# An Antibody Fv Against a Helix-Turn-Helix Protein

How does an antibody hold a surface where charged and greasy side chains sit side by side? Covering the greasy ones is favorable, but any charge stripped of water needs a new partner. Our target, a DNA-binding helix-turn-helix protein from Bacillota, poses this problem.

Target sequence: MYKNKALDGSNNICGKRIKKFRERLPEKTSQKQFSDMLQIAGLDVDKNAVQRIESGDRFVTDIELKIIARVLGVSYQELLD

Starting Fv: VH: QVQLQQSGPRLVRPSQTLSLTCAISGDSISTEGVRWNWIRQSPSRGLEWLGYTYLGSSGSNDYAVSVKSRITVNPDTSRNQFTLQLNSVTPEDTALYYCARRELPGVFQYWGQGTLVTVSS VL: QSALTQPASVSGSPGQSITISCTGTSSDVEYLLHISWYQQHPDKAPKVLLYYVYYRPSGVSSRFSGSKSGNTASLTISGLQAEDQADYHCSSAYSSGVMVFGGGTKLTVL

This is the structural model for those sequences.
């Protein structure tokens, strides 16, 4: 199977940044609470999906990335750089 | 215990430059995800966002269209402060000016004490 | 861009519930996710009540709640008290990082 992975073998490059910014939301937003915020914004993911995104175990589409950036209030560059 | 302390002149003549300073304690001006903003308030216009400086990994400044041609917000990392510079002021720029810390996802939890600036001859 | 429209004033009696609206244009509803609400007493800086439409920071009374429908976000104050008499502002952010405020609403407690 042919898949493009990050240099460290992860399935995304944004997960560590997403975790960092989630932890800077007010009231120390948990992965469960963050999944609820994402669902309200139209991204149907649960707590386990959030965990896999943040750990780099799950691919993230550009559709998903746009919603995640909007919910966090950050730019796409802040998630990708 | 983030605190924002404002300073600067309260009277500015028309056509001159309004310059205010906001000193930050309890946080760093370079904190990732945090934007440092200026907001003003007048009886006729209410609260009006003016602009911010951001020193995070994708650092940028942005300004409200209404003032974009006349405004600069400058960070000073060595003094942990930022300034508002508004050029060519008119009496319409008379307002109560606030600096504010904008946190994710886009909320102003910390405000300076406010500086009432009068533009008059 | 889009202006946020609030009623200029609202009033209520102690113990009642009141609602303050914040309406954007029908063409741009994405900004409604970032609605924040601020309470401002005379001669004081605004204080955040709600962010992200629904969420209340620690220390803010549960009498303040938020909702949205269509292109309108709403702040509801239940069990109205005399100290709720203040100005109320909504704000939102666009994806570019630009912030806007509504015109503000003066609440009078009768």
């Amino acid at each position: 199977m042919y898949k493009n992975k990050a240099l460290d073998g992860s399935n995304n490059i944004c997960g560590k940044r997403i975790k960092k910014f989630r932890e800077r939301l007010p009231e120390k937003t948990s992965q469960k609470q963050f999944s609820d915020m994402l669902q309200i914004a139209g991204l149907d993911v649960d707590k386990n999906a959030v965990q896999r995104i943040e750990s780099g175990d799950r691919f993230v589409t550009d559709i998903e990335l746009k919603i995640i950036a909007r919910v966090l209030g950050v730019s796409y560059q802040e998630l990708l750089d | 215990q983030v605190q924002l302390q404002q300073s600067g002149p309260r009277l500015v003549r028309p056509s001159q430059t309004l310059s205010l300073t906001c000193a930050i304690s309890g946080d760093s001006i370079s904190t990732e995800g945090v934007r440092w903003n200026w907001i003003r308030q007048s009886p006729s216009r209410g609260l009006e966002w003016l602009g911010y400086t951001y020193l995070g990994s994708s650092g940028s400044n942005d300004y409200a269209v209404s003032v974009k041609s006349r405004i600069t917000v400058n960070p000073d990392t060595s003094r942990n402060q930022f300034t508002l510079q508004l050029n060519s002021v008119t009496p319409e720029d008379t307002a109560l000016y606030y600096c504010a810390r904008r946190e994710l996802p886009g909320v102003f939890q910390y405000w300076g004490q406010g500086t009432l600036v009068t533009v008059s001859s | 861009q889009s202006a946020l429209t609030q009623p200029a004033s609202v009033s209520g009696s102690p113990g009642q519930s009141i609602t303050i609206s914040c309406t954007g244009t029908s063409s741009d509803v994405e900004y409604l996710l970032h609605i924040s609400w601020y309470q401002q007493h005379p001669d004081k800086a605004p204080k955040v009540l709600l962010y992200y439409v629904y969420y209340r920071p620690s220390g803010v009374s549960s009498r303040f709640s938020g909702s949205k429908s269509g292109n309108t976000a709403s702040l509801t104050i239940s069990g109205l008290q005399a100290e709720d008499q203040a100005d109320y502002h909504c704000s939102s952010a666009y994806s570019s990082g630009v912030m806007v405020f509504g015109g503000g609403t003066k609440l009078t407690v009768l």

Nothing here comes from an assay: every structure and every change in binding is a model's prediction. Binder residues carry HC or LC, for heavy or light chain, and unprefixed residues are the target's. Numbering runs sequentially along each chain and follows no antibody scheme.

## The CDR1 loops and their neighbors

LC H34 lies against R70 and hydrogen-bonds to its backbone. Would LC H34→F leave the Fv binding any differently from the starting design?

Yes, far more weakly, by prediction. No reliable bound arrangement emerges, possibly because phenylalanine cannot make that hydrogen bond.

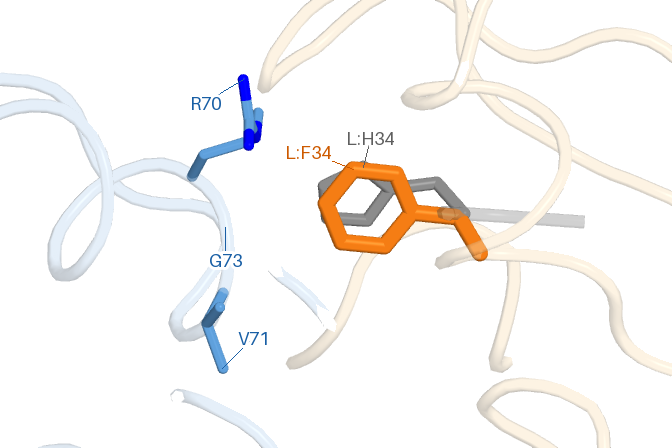
LC H34→F beside R70, V71 and G73, with the old side chain gray, the new one orange and target residues blue. Only one of the repeated predictions is pictured each time, with dashes for its possible hydrogen bonds; the description keeps to bonds found in a majority of the models.

HC R35 forms a salt bridge with E78, and HC S57 hydrogen-bonds to R17. If we swap in HC R35→T and HC S57→G, does the binder hold on any differently?

Yes, it loses much of its predicted hold, and its placement becomes uncertain. Threonine has no charge and glycine no hydroxyl, so either loss could be responsible.

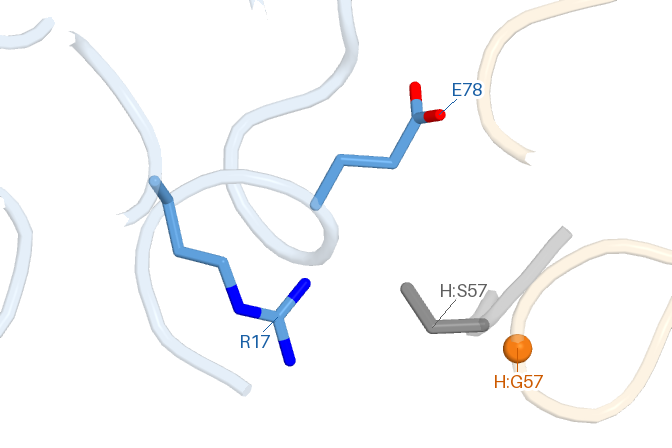
HC S57→G near R17 and E78, with the mutant laid onto the earlier design's pose.

HC G33 grazes F21, while LC E30 rests on R70 and pairs with its charge. Do HC G33→E and LC E30→D confer improved recognition?

No, predicted recognition worsens sharply, leaving no dependable complex. Glutamate may bring an unwelcome charge near F21, or the shorter aspartate may reach R70 poorly.

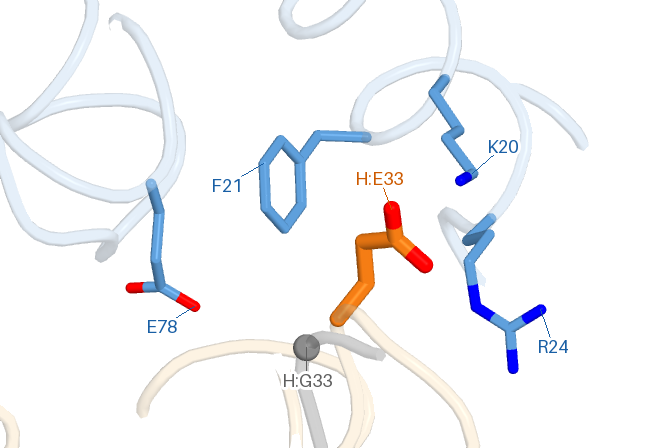
HC G33→E with K20, F21, R24 and E78.

## The CDR3 loops and the surface around R70

HC P105, in CDR-H3, sits against L25. True or false: HC P105→N changes binding very little.

False; computed binding deteriorates greatly, and the Fv finds no convincing position. A polar amide is probably a poor partner for leucine.

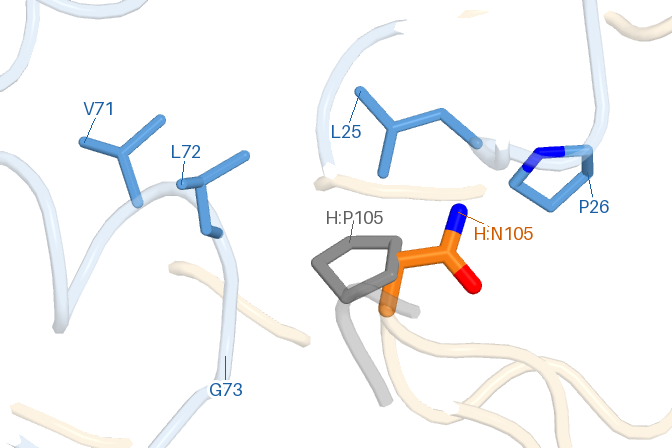
HC P105→N among L25, P26, V71, L72 and G73.

Recall that LC E30 and LC H34 both engage R70. True or false: the mutant with LC E30→G and LC H34→F binds less tightly than the best design so far.

True, it is predicted to bind far less tightly, again without a trustworthy pose. The phenylalanine does comparable harm alone, so we learn little about the glycine.

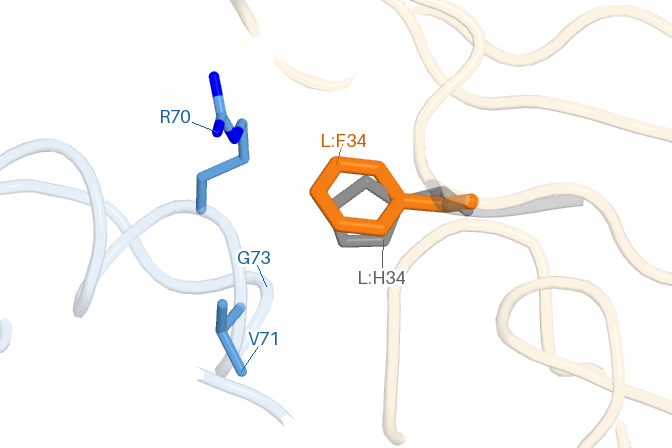
LC H34→F near R70, V71 and G73, with the double mutant laid onto the earlier design's pose.

Tyrosine offers a ring with a hydroxyl where LC H34 meets the R70 backbone. Would LC H34→Y leave the Fv binding any differently?

Yes, much more weakly in the model, with no clear docking. Both larger rings fare badly, suggesting that histidine's size and hydrogen-bond geometry suit this spot.

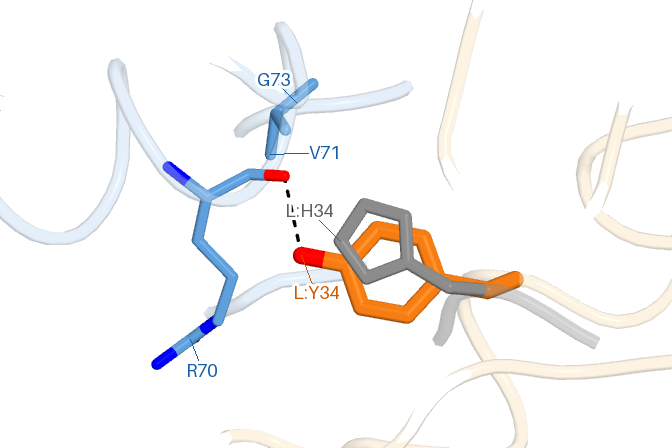
LC H34→Y beside R70, V71 and G73.

LC S96, in CDR-L3, has no lasting contact with the target. If we swap in LC S96→E, does the binder hold on any differently?

Yes, it is expected to hold on better, and we carry the mutation forward. The glutamate makes no steady contact either, but CDR-H3 changes partners. HC R102 hydrogen-bonds to the G73 backbone, HC L104 trades F21 and V74 for L25 and L72, and HC P105 leaves L25. The benefit may therefore be indirect.

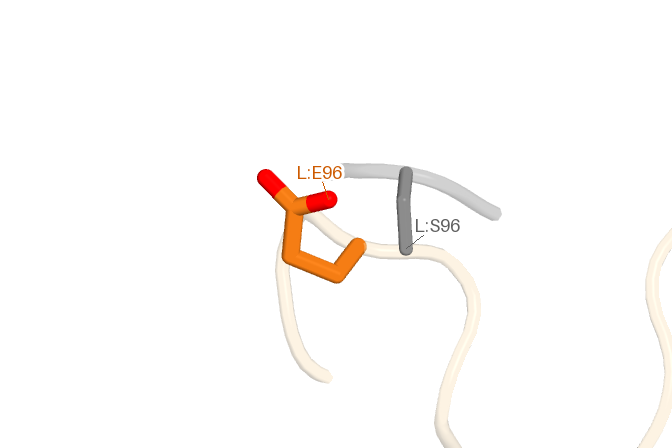
LC S96→E, with no target residue close enough to draw.

LC L33, in CDR-L1, nestles against A41 and R70. Does LC L33→N confer improved recognition?

No, modelled recognition is far worse than for the best design so far. Asparagine only brushes I40 and A41, so lost nonpolar packing may be the cost in this setting.

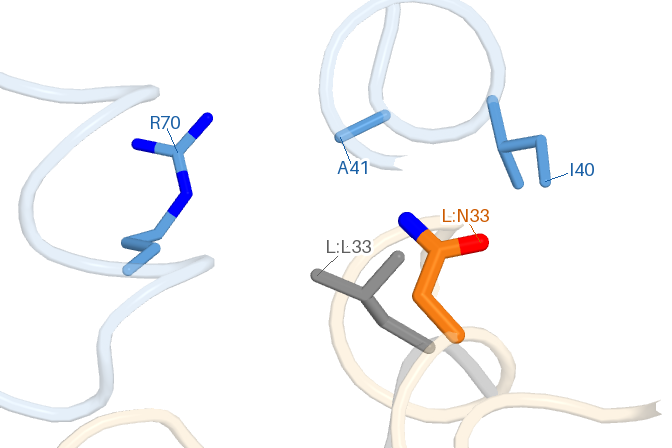
LC L33→N with I40, A41 and R70.

Now pair LC L33→N, at that same contact, with LC Y94→A, replacing a CDR-L3 tyrosine that has no steady target partner. True or false: compared with the best design so far, binding changes very little.

False; predicted binding improves, and both mutations stay. LC N33 now settles on I40, while LC A94 makes no lasting contact. HC E103 gains P26, and HC L104 exchanges L25 for F21 and G73. The HC R35 salt bridge to E78 and the HC R102 bond to G73 disappear.

Only LC Y94→A separates this mutant from the previous one, so it accounts for the reversal, perhaps by letting the loops resettle. Whether it would help without the asparagine is untested.

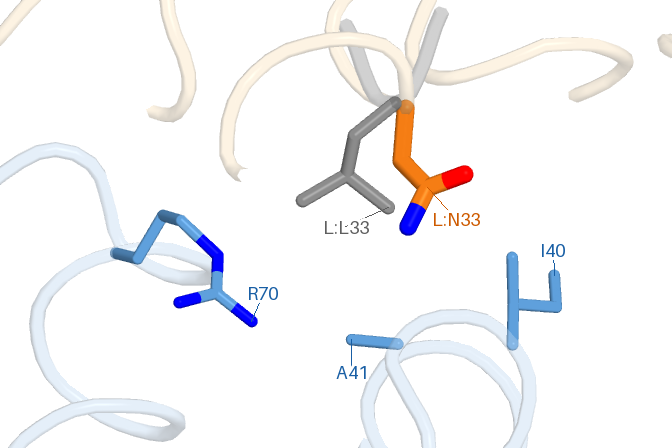
LC L33→N in the double mutant, with I40, A41 and R70.

LC G97, also in CDR-L3, has no regular contact with the target. True or false: the LC G97→N mutant binds less tightly than the best design so far.

True, its computed binding is weaker. Asparagine finds no partner, while HC E32 gains K20 and HC P105 loses P26. These shifts do not clearly explain the decline.

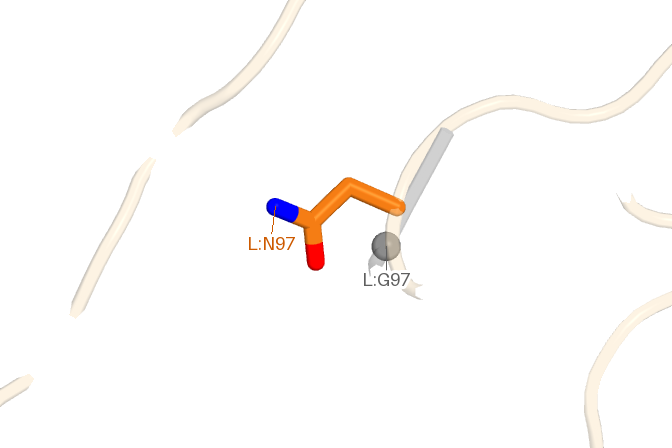
LC G97→N, with no target residue near enough to show.

## Around P26 and M37

LC P57, in CDR-L2, just reaches E27. Would LC P57→R leave the Fv binding any differently?

Yes, more strongly by prediction, so we keep it. Arginine lies along P26 and forms a salt bridge with E27, a match of length and charge that plausibly explains the gain. Nearby, LC S58 presses against E27, LC Y55 swaps a hydrogen bond to the Q33 backbone for packing against that residue, and HC E103 leaves P26.

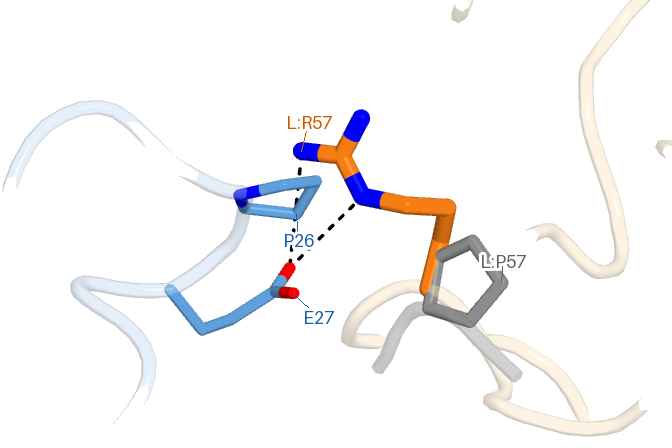
LC P57→R beside P26 and E27.

HC P105 now touches both L25 and P26. If we swap in HC P105→M, does the binder hold on any differently?

Not really; the predicted hold is about the same, and proline stays. Methionine contacts L25, M37 and V71, and its backbone hydrogen-bonds to that of L72, while other contacts come and go. Set beside the asparagine result, this suggests that nonpolar character matters more than proline's ring.

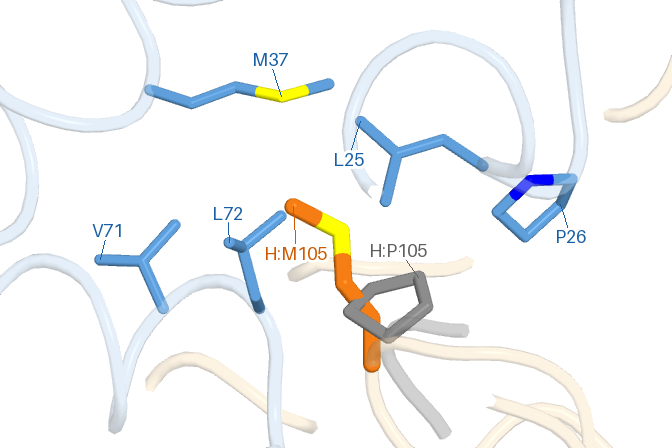
HC P105→M among L25, P26, M37, V71 and L72.

LC Y55 leans on Q33 and M37. Does LC Y55→A confer improved recognition?

No, computed recognition worsens. Alanine keeps neither contact, presumably because a methyl group cannot span the gap that the ring fills.

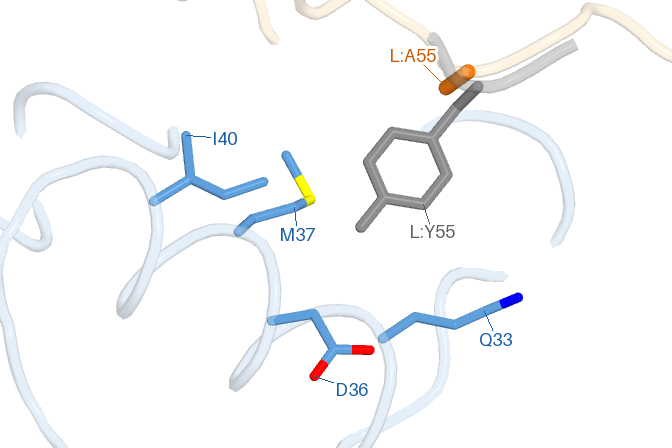
LC Y55→A with Q33, D36, M37 and I40.

## Around R24 and R70

HC G33 still skims F21, and LC E30 lies against R70. True or false: HC G33→W together with LC E30→Y changes binding very little.

False; predicted binding deteriorates. Tryptophan covers F21 and R24, tyrosine keeps contact with R70, and HC S57 bonds to R17, but HC E32 loses F21 and LC Y55 loses Q33. The added bulk may displace useful neighbors, though we cannot single out either mutation.

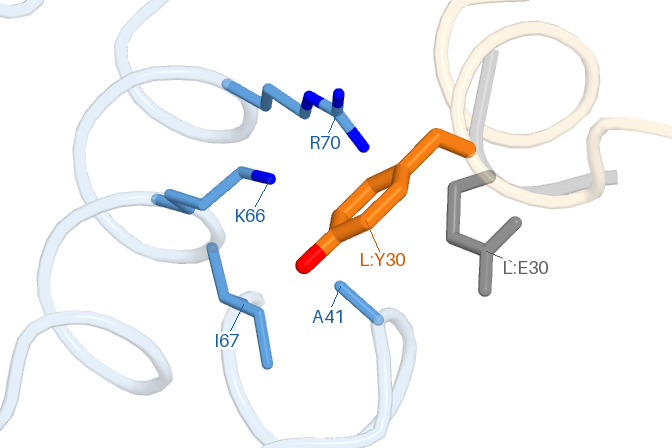
LC E30→Y with A41, K66, I67 and R70.

HC T31, in CDR-H1, makes glancing contact with R24. True or false: the HC T31→D mutant binds less tightly than the best design so far.

False; modelled binding is roughly equal, and threonine stays. Aspartate forms a salt bridge with R24, but the positive HC R101 now also lies near that arginine, which may cancel the benefit.

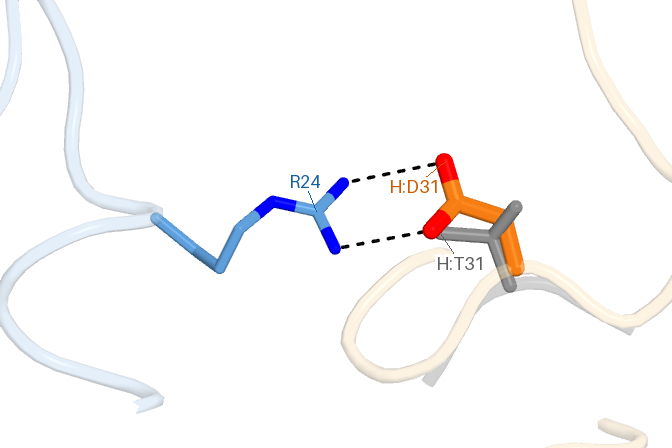
HC T31→D beside R24.

## The whole interface

The best design overall carries LC L33→N, LC P57→R, LC Y94→A and LC S96→E, and is predicted to bind far better than the start.

Its sequence: VH: QVQLQQSGPRLVRPSQTLSLTCAISGDSISTEGVRWNWIRQSPSRGLEWLGYTYLGSSGSNDYAVSVKSRITVNPDTSRNQFTLQLNSVTPEDTALYYCARRELPGVFQYWGQGTLVTVSS VL: QSALTQPASVSGSPGQSITISCTGTSSDVEYLNHISWYQQHPDKAPKVLLYYVYYRRSGVSSRFSGSKSGNTASLTISGLQAEDQADYHCSSAASEGVMVFGGGTKLTVL

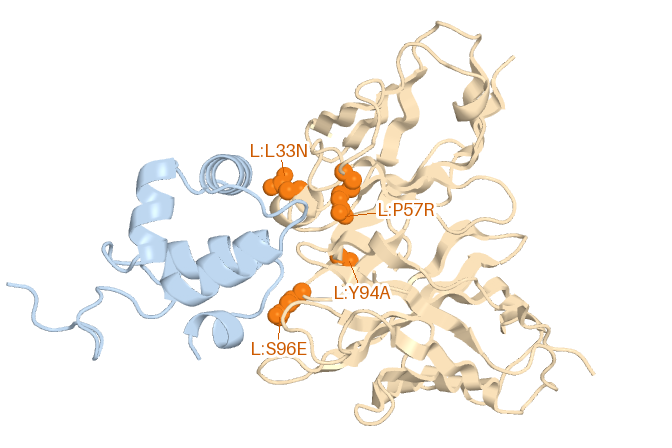
The final complex, with the target pale blue, the binder pale orange and side chains that differ from the start as orange spheres.

So what does this target want? The predictions favor histidine at LC 34 for the R70 backbone, a nonpolar residue at HC 105 against L25, tyrosine at LC 55 over Q33 and M37, and arginine at LC 57 opposite E27. Away from direct contact, they favor glutamate at LC 96, and alanine at LC 94 when asparagine occupies LC 33.

The modelled interface also rests on residues never varied here: HC E32 pairs with R17 and K20, HC Y54 bonds to E78, HC L104 covers F21 and V74, and LC Y52 lies across M37, I40 and V71.

The predictions discourage larger rings at LC 34, alanine at LC 55, and asparagine at HC 105, at LC 97 or on its own at LC 33. They also disfavor trimming HC R35 and HC S57 together, and both paired replacements of HC G33 and LC E30. An added contact, even a salt bridge, need not improve computed binding, so look at what happens to its neighbors.